Side-chain substitutions in a minibinder for a bacterial N-acetyltransferase

The target was an N-acetyltransferase from Brochothrix thermosphacta, possibly just one domain of the full protein. Its binding site spanned helices, strands and loops, mixing aromatic side chains with many charged ones.

Target sequence: MMYAREMKKEDLPRLREIFLKVRTAAFAWDKTETYKLEDFDKQTIDEEVLLIEEEGEILGFVSTYVPDSFIHHLFVDTTKSRKGVGSQLIAEALNRIELPATLKCVTENEKALAFYAKEGWVKTIQEKDDGISYWVMKYTN

Starting design, a 68-residue minibinder: MLVVKLNVSKLSEEKIKELKEFVSAFDELKLEEKGEYIYVYSNGSFETRQHLLYWLRRRKIPYEPQNQ

Modelled complex:
Amino acid sequence: MMYAREMKKEDLPRLREIFLKVRTAAFAWDKTETYKLEDFDKQTIDEEVLLIEEEGEILGFVSTYVPDSFIHHLFVDTTKSRKGVGSQLIAEALNRIELPATLKCVTENEKALAFYAKEGWVKTIQEKDDGISYWVMKYTN
Amino acid sequence: MLVVKLNVSKLSEEKIKELKEFVSAFDELKLEEKGEYIYVYSNGSFETRQHLLYWLRRRKIPYEPQNQ
């Protein structure tokens, strides 16, 4: 049975592995050779991290910067994922922040864009950083 | 590449110290002080460049972004 909870210190080794593994596989367009395990700690400073686990296995997590209602990271371990993990993580994050919420999604990540659209997120502005284009997406209700 | 340019006159000494500490934690980032400005360069990942921008914004540190 899956359930969501806040991360604990004991979860750090596994969350670091998930963040490294999933990003390296998904973000081939970035300089993934520079990615490190400790990136998780740096990239989630001052953020709330919620995870979903089932029978002691962490299936994915979401990291949110609450003051800006910004969902910074959403990662599902696809080797262990079950249907609905991403949807449940987003729902849990949205329950803890004021609307409207925002996130950024690289334009070439068509699967993630389709997922967010299905979950009610809309594209607002497209930005570019050193040749990499991304959408700022917004959720209002 | 140049990521941000910061006007020293708009920063407290404490904020400058925090910025230097942040930049020093990333091999990909380089900081240069010249005249009235601090320049931060990156030869690294998109994630690290975005992280620098988030860090500055969350601390309300004014900066001039380079490129959209």

All structures and binding outcomes here came from computation, and none was measured.

The starting binder met the site mainly through its second helix, which carried F46, E47, R49, Q50, H51, Y54 and R58. The end of its first helix and the following loop reached target T34, K36 and K42. A script chose substitutions in the binder, and each candidate was built on the best design so far and compared with it.

The first candidate combined F26Q and F46I, and predicted affinity fell sharply. Binder F26 had rested against target K42, while binder F46 lay among target W29, D129, I132 and Y134. The candidate could not be placed reliably, so lost aromatic packing is only a possible explanation. Neither substitution was kept.

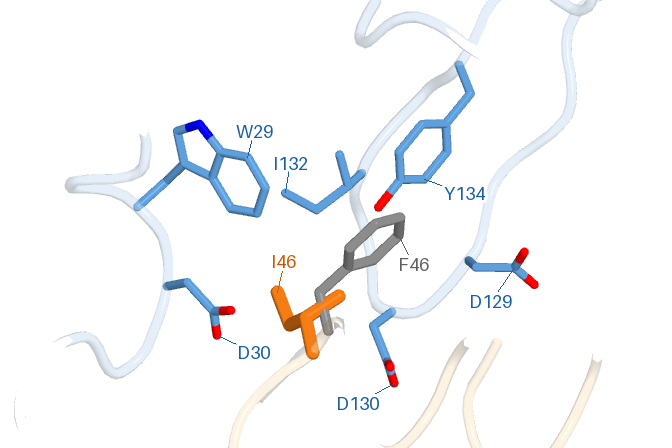
F46I, with the old side chain gray, the new one orange, and target residues including W29, I132 and Y134 blue. Here and below, any dashes link polar atoms that lie close in one sampled model; the text goes by what most predictions agree on, which may be fewer bonds.

With E47Q and Q50M, both in the second helix, predicted affinity rose. Binder E47 had formed a salt bridge with target R23 but sat near the negatively charged target D39. Glutamine gave up the bridge and removed that repulsion, while still touching target Y35. At binder position 50, methionine traded hydrogen bonds to target K104 and D129 for packing against D129. Either change could have helped, and both were carried forward.

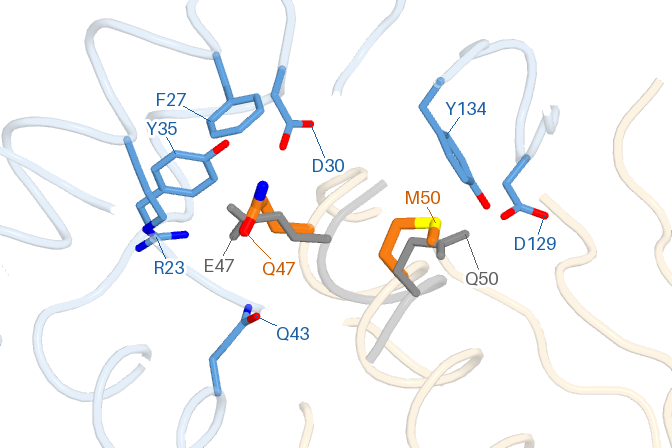
E47Q and Q50M, shown with target R23, Y35, D129 and Y134.

F46L and R57M together lowered predicted affinity. Leucine kept the backbone hydrogen bond to target D30 and contact with I132, but no longer reached W29 or D130. Replacing binder R57 removed a like charge near target K104, along with a salt bridge to target D129. The losses may have outweighed the relief, and the pair was dropped.

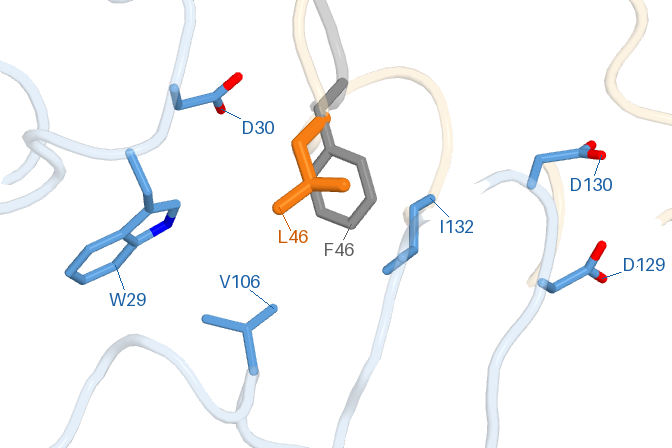
F46L among target W29, D30, D130 and I132.

Next came E28D and R49F, and predicted affinity fell steeply. Binder E28, in a loop, had hydrogen-bonded to target T34, and binder R49 had paired with target D130. Aspartate has a shorter reach and phenylalanine cannot form a salt bridge, but there was no dependable bound structure to show which mattered. Both were discarded.

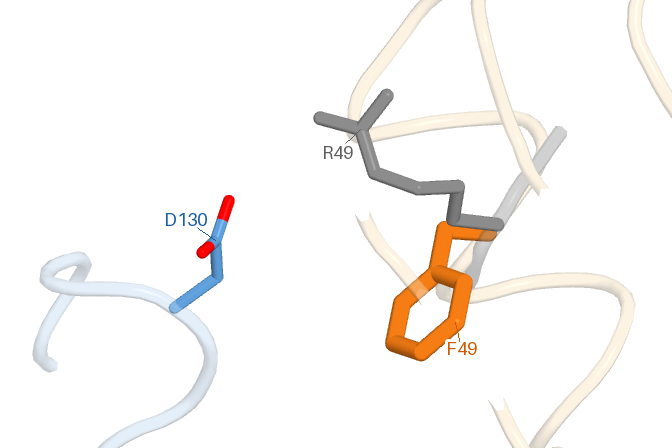
R49F beside target D130.

The candidate carrying Q47E and L53F had lower predicted affinity. Glutamate restored the salt bridge to target R23, while phenylalanine, further along the second helix, only grazed target D129, where leucine had packed. The regained bridge was evidently not enough to make the pair worthwhile, and the design stayed as it was.

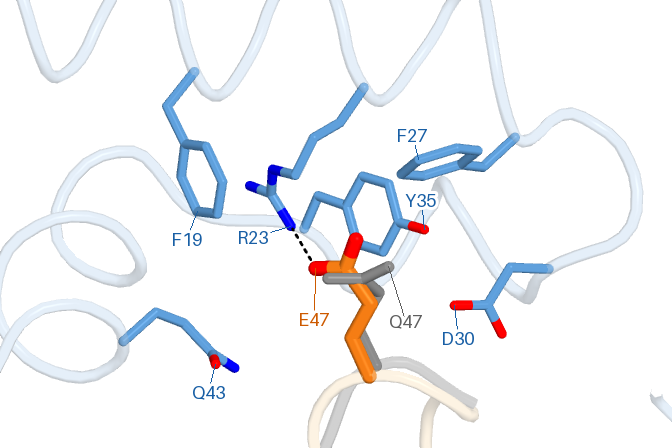
Q47E with target R23, F27, D30 and Y35.

F26W with L53Y raised predicted affinity. In the binder's loop, the larger tryptophan ring extended contact from target K42 to Q43 as well. Tyrosine preserved packing against target D129 and added a hydrogen bond, a natural match between a hydroxyl and a carboxylate. Binder Q47 also gained a hydrogen bond to target R23, and binder R49 a salt bridge to target D129. Both substitutions were kept, though their contributions could not be separated.

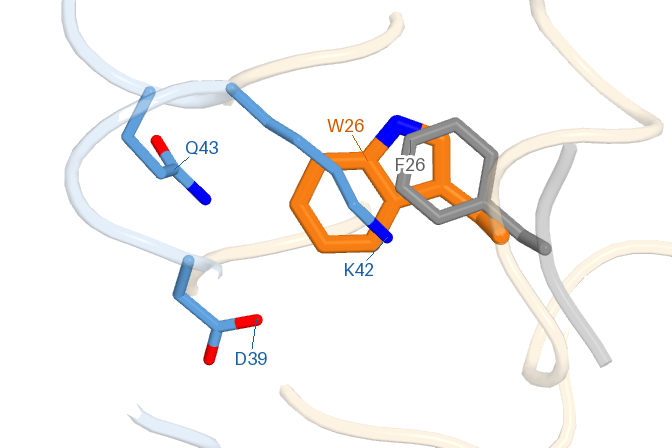
F26W next to target D39, K42 and Q43.

After D27N and R49L, predicted affinity fell far below that of the best design so far. Binder D27 had formed a salt bridge with target K36, and binder R49 with target D129 and D130. No convincing complex emerged, plausibly because neutral side chains could not replace those charge pairs. The original residues stayed.

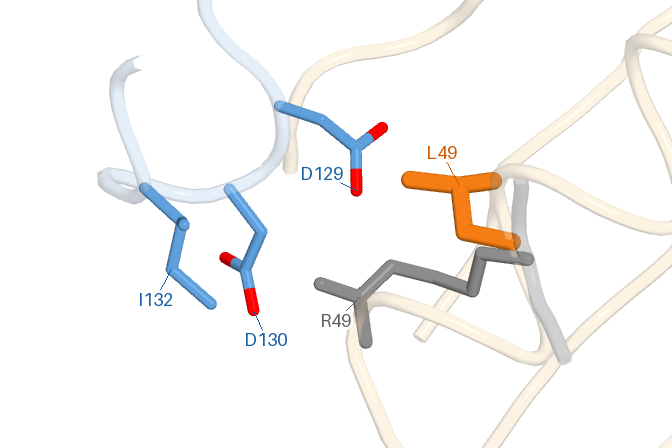
R49L overlaid on the earlier design's pose, with target D129, D130 and I132.

S45R and R58N brought a large fall in predicted affinity. Binder S45, just before the second helix, had made little contact, whereas arginine bridged to target D30 and D130. Binder N58 hydrogen-bonded to target Y65 but lost the salt bridge to target E47. The whole binder also sat differently, so the new bridges were not simple additions to the old interface. Neither change was retained.

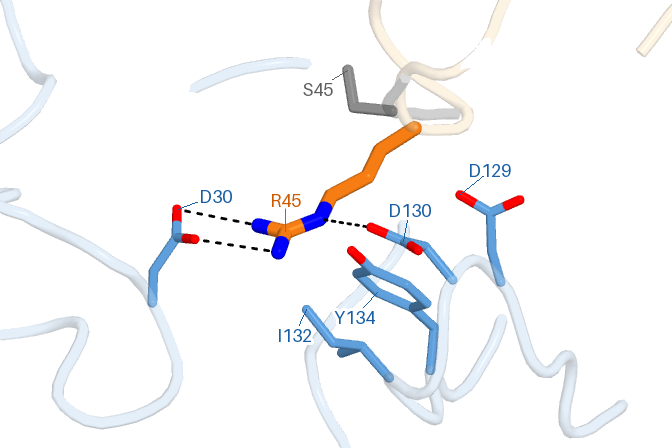
S45R near target D30, D130 and I132, with the old binder overlaid on the new pose.

When A25L was paired with N67W, predicted affinity fell. Leucine, on the first helix, merely preserved a backbone hydrogen bond to target K42. Near the binder's tail, N67 had hydrogen-bonded to target D129 and the backbone of D130, while tryptophan only leaned on D129. Losing those polar contacts may explain the result, and the pair was set aside.

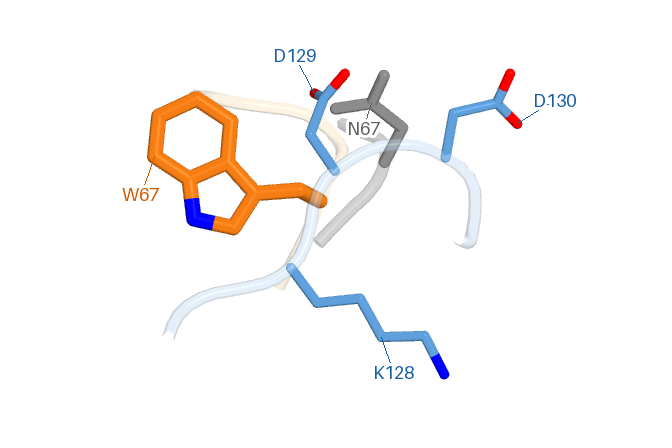
N67W alongside target K128, D129 and D130.

R58M and N67D reduced predicted affinity. Methionine lay against target Y65 and F70 but could not pair with target E47. Aspartate made no lasting contact, perhaps because its charge was unwelcome beside target D129 and D130. The best design so far was unchanged.

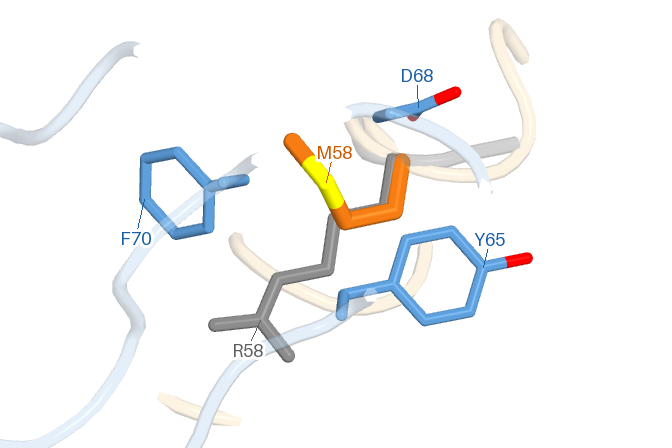
R58M near target Y65, D68 and F70, with the old binder superimposed on the new pose.

Y53N and R58W sent predicted affinity sharply down. The short asparagine lost tyrosine's hold on target D129. Tryptophan packed against target E47, Y65 and F70 and hydrogen-bonded to D68, but gave up arginine's salt bridge. Its broader contact apparently could not make up for these losses, so neither was adopted.

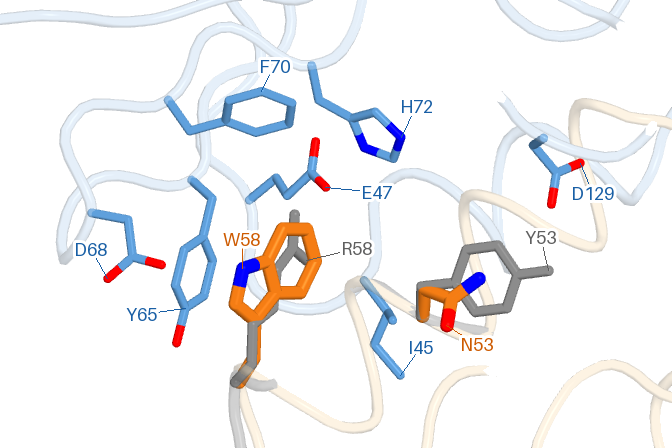
R58W and Y53N with target E47, Y65, D68, F70 and D129.

For F46V with Q68Y, the fall in predicted affinity was large. Valine touched target W29 and D30 but no longer reached D129, I132 or Y134, and the binder's terminal residue remained peripheral. Valine is short and branches close to the backbone, which probably suited neither this patch nor the helix. The candidate was discarded.

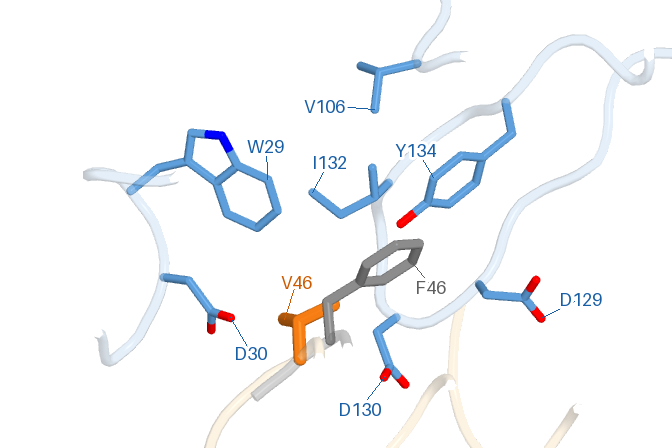
F46V among target W29, D30, I132 and Y134.

With F46K and R59Y, predicted affinity fell heavily. Lysine put a charge where the binder had met the largely nonpolar target W29, I132 and Y134, and tyrosine removed the charge that paired binder R59 with target D46. Either could have been costly, but the bound arrangement was too uncertain to interpret. Neither went forward.

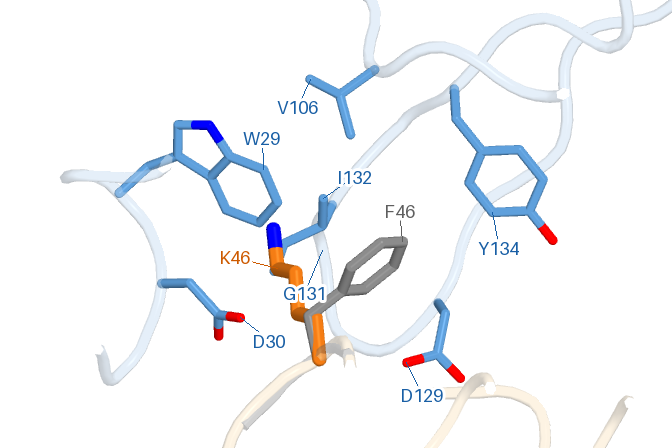
F46K superimposed on the earlier design's pose, with target W29, V106, I132 and Y134.

Combining S45N and R58F lowered predicted affinity. Asparagine gained a hydrogen bond to target T34 and contact with Y35, although binder E28 lost its own bond to that threonine. Phenylalanine met the rings of target Y65 and F70 at the expense of the salt bridge to target E47, again suggesting that packing was no substitute for charge here. Both were dropped.

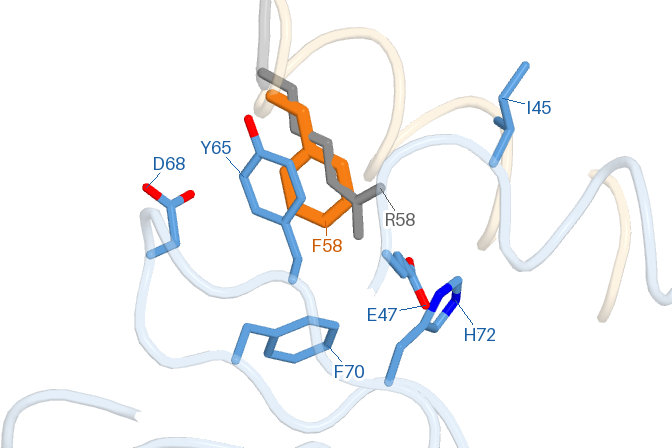
R58F beside target E47, Y65 and F70.

E28K and R49D produced a steep fall in predicted affinity. Both reversed a charge, one at the binder's contact with target T34 and the other opposite target D129 and D130. Repulsion among the aspartates is a reasonable guess, though no trustworthy placement was found. The binder kept E28 and R49.

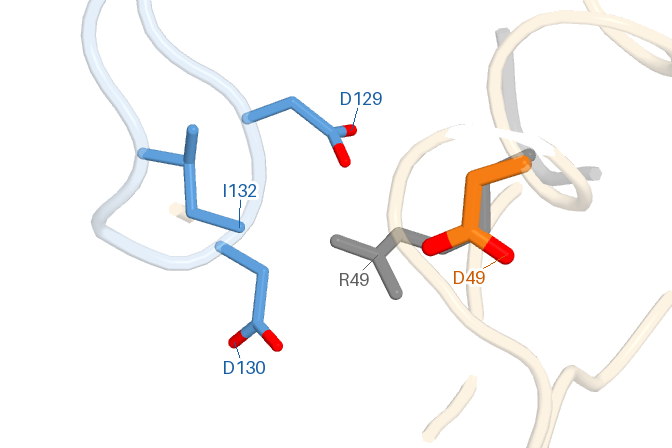
R49D placed on the earlier design's pose, with target D129, D130 and I132.

Q47L and Y53F followed, and predicted affinity fell markedly. Leucine lay against target R23 and Y35 but lost glutamine's hydrogen bond to R23. Phenylalanine still touched target D129 but lacked the hydroxyl to bond with it, and binder F46 lost contact with target Y134. The pair was rejected, suggesting that a polar group mattered at one or both positions.

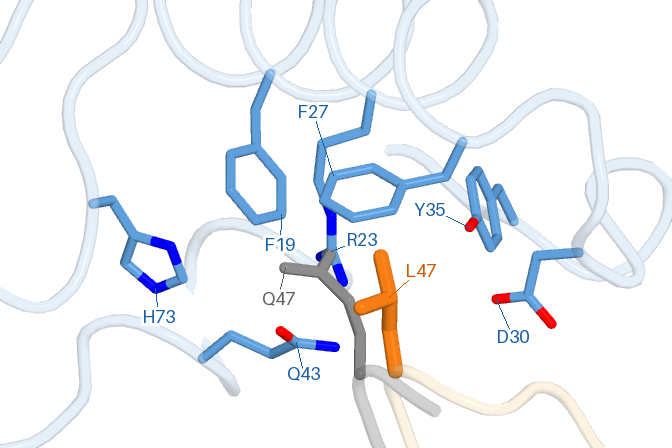
Q47L with target R23, F27, Y35 and Q43.

The pairing of M1I and G44A gave lower predicted affinity. Binder M1, on the first strand, had rested on target D130, which isoleucine scarcely reached. Loop position 44 only brushed target K31 before and after. These small differences did not clearly explain the fall, and neither substitution was kept.

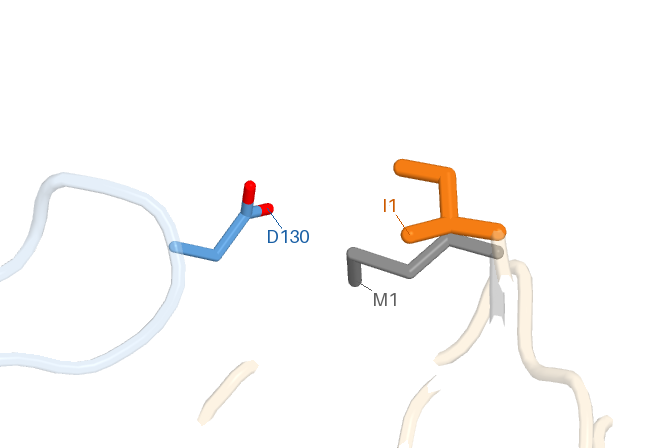
M1I next to target D130.

With A25M and F46M, predicted affinity rose. Binder M25 retained the backbone hydrogen bond to target K42 and reached target I45. Binder M46 gave up target W29 and D129 but kept I132 and Y134 and added V106, while binder M50 regained contact with target D129. Methionine's long, flexible chain may have fitted these nonpolar surfaces well, though neither substitution was tested alone. Both were kept.

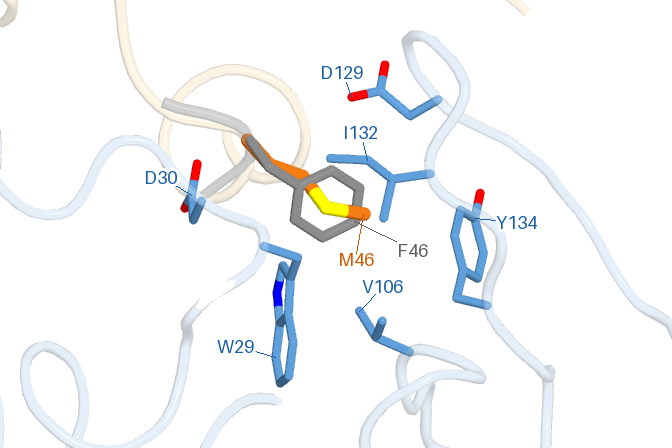
F46M among target W29, V106, I132 and Y134.

That candidate was the best overall. It carried A25M, F26W, F46M, E47Q, Q50M and L53Y, with a confidently modelled interface and predicted affinity far above that of the start.

Final design: MLVVKLNVSKLSEEKIKELKEFVSMWDELKLEEKGEYIYVYSNGSMQTRMHLYYWLRRRKIPYEPQNQ

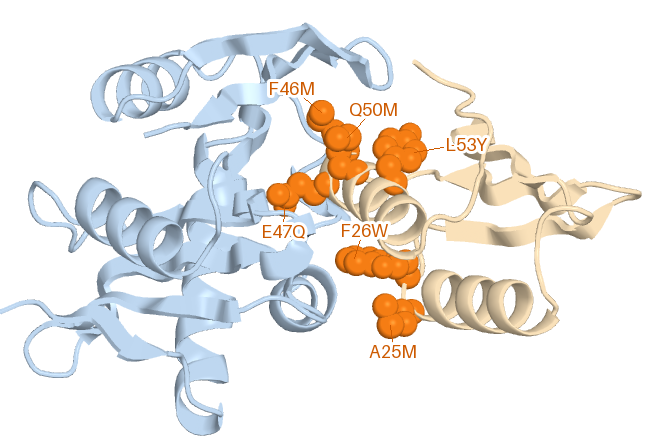
The final complex, with the target pale blue, the binder pale orange, and side chains that differ from the start as orange spheres.

For this target, the predictions favor a binder helix that combines nonpolar packing with well-placed positive charges. On the binder, they favor R49 facing target D129 and D130, R58 facing target E47, and R59 facing target D46. Binder position 46 appears to need a nonpolar side chain with the reach of methionine or phenylalanine, directed at target I132 and Y134. Neutral hydrogen-bonding groups suit binder positions 47 and 53, with glutamine toward target R23 and tyrosine toward target D129. Binder H51 and Y54 also line the interface, but were never varied.

Around that helix, the favored binder has M25 and W26 covering target K42, Q43 and I45, and keeps the polar contacts of its own D27, E28 and N67. The predictions argue against short, branched or charged residues at binder position 46, against replacing the arginines at 49 and 58, and against trading the hydrogen bonds at 53 or 67 for packing alone. Because every candidate carried a pair of substitutions, each single-position preference remains an inference.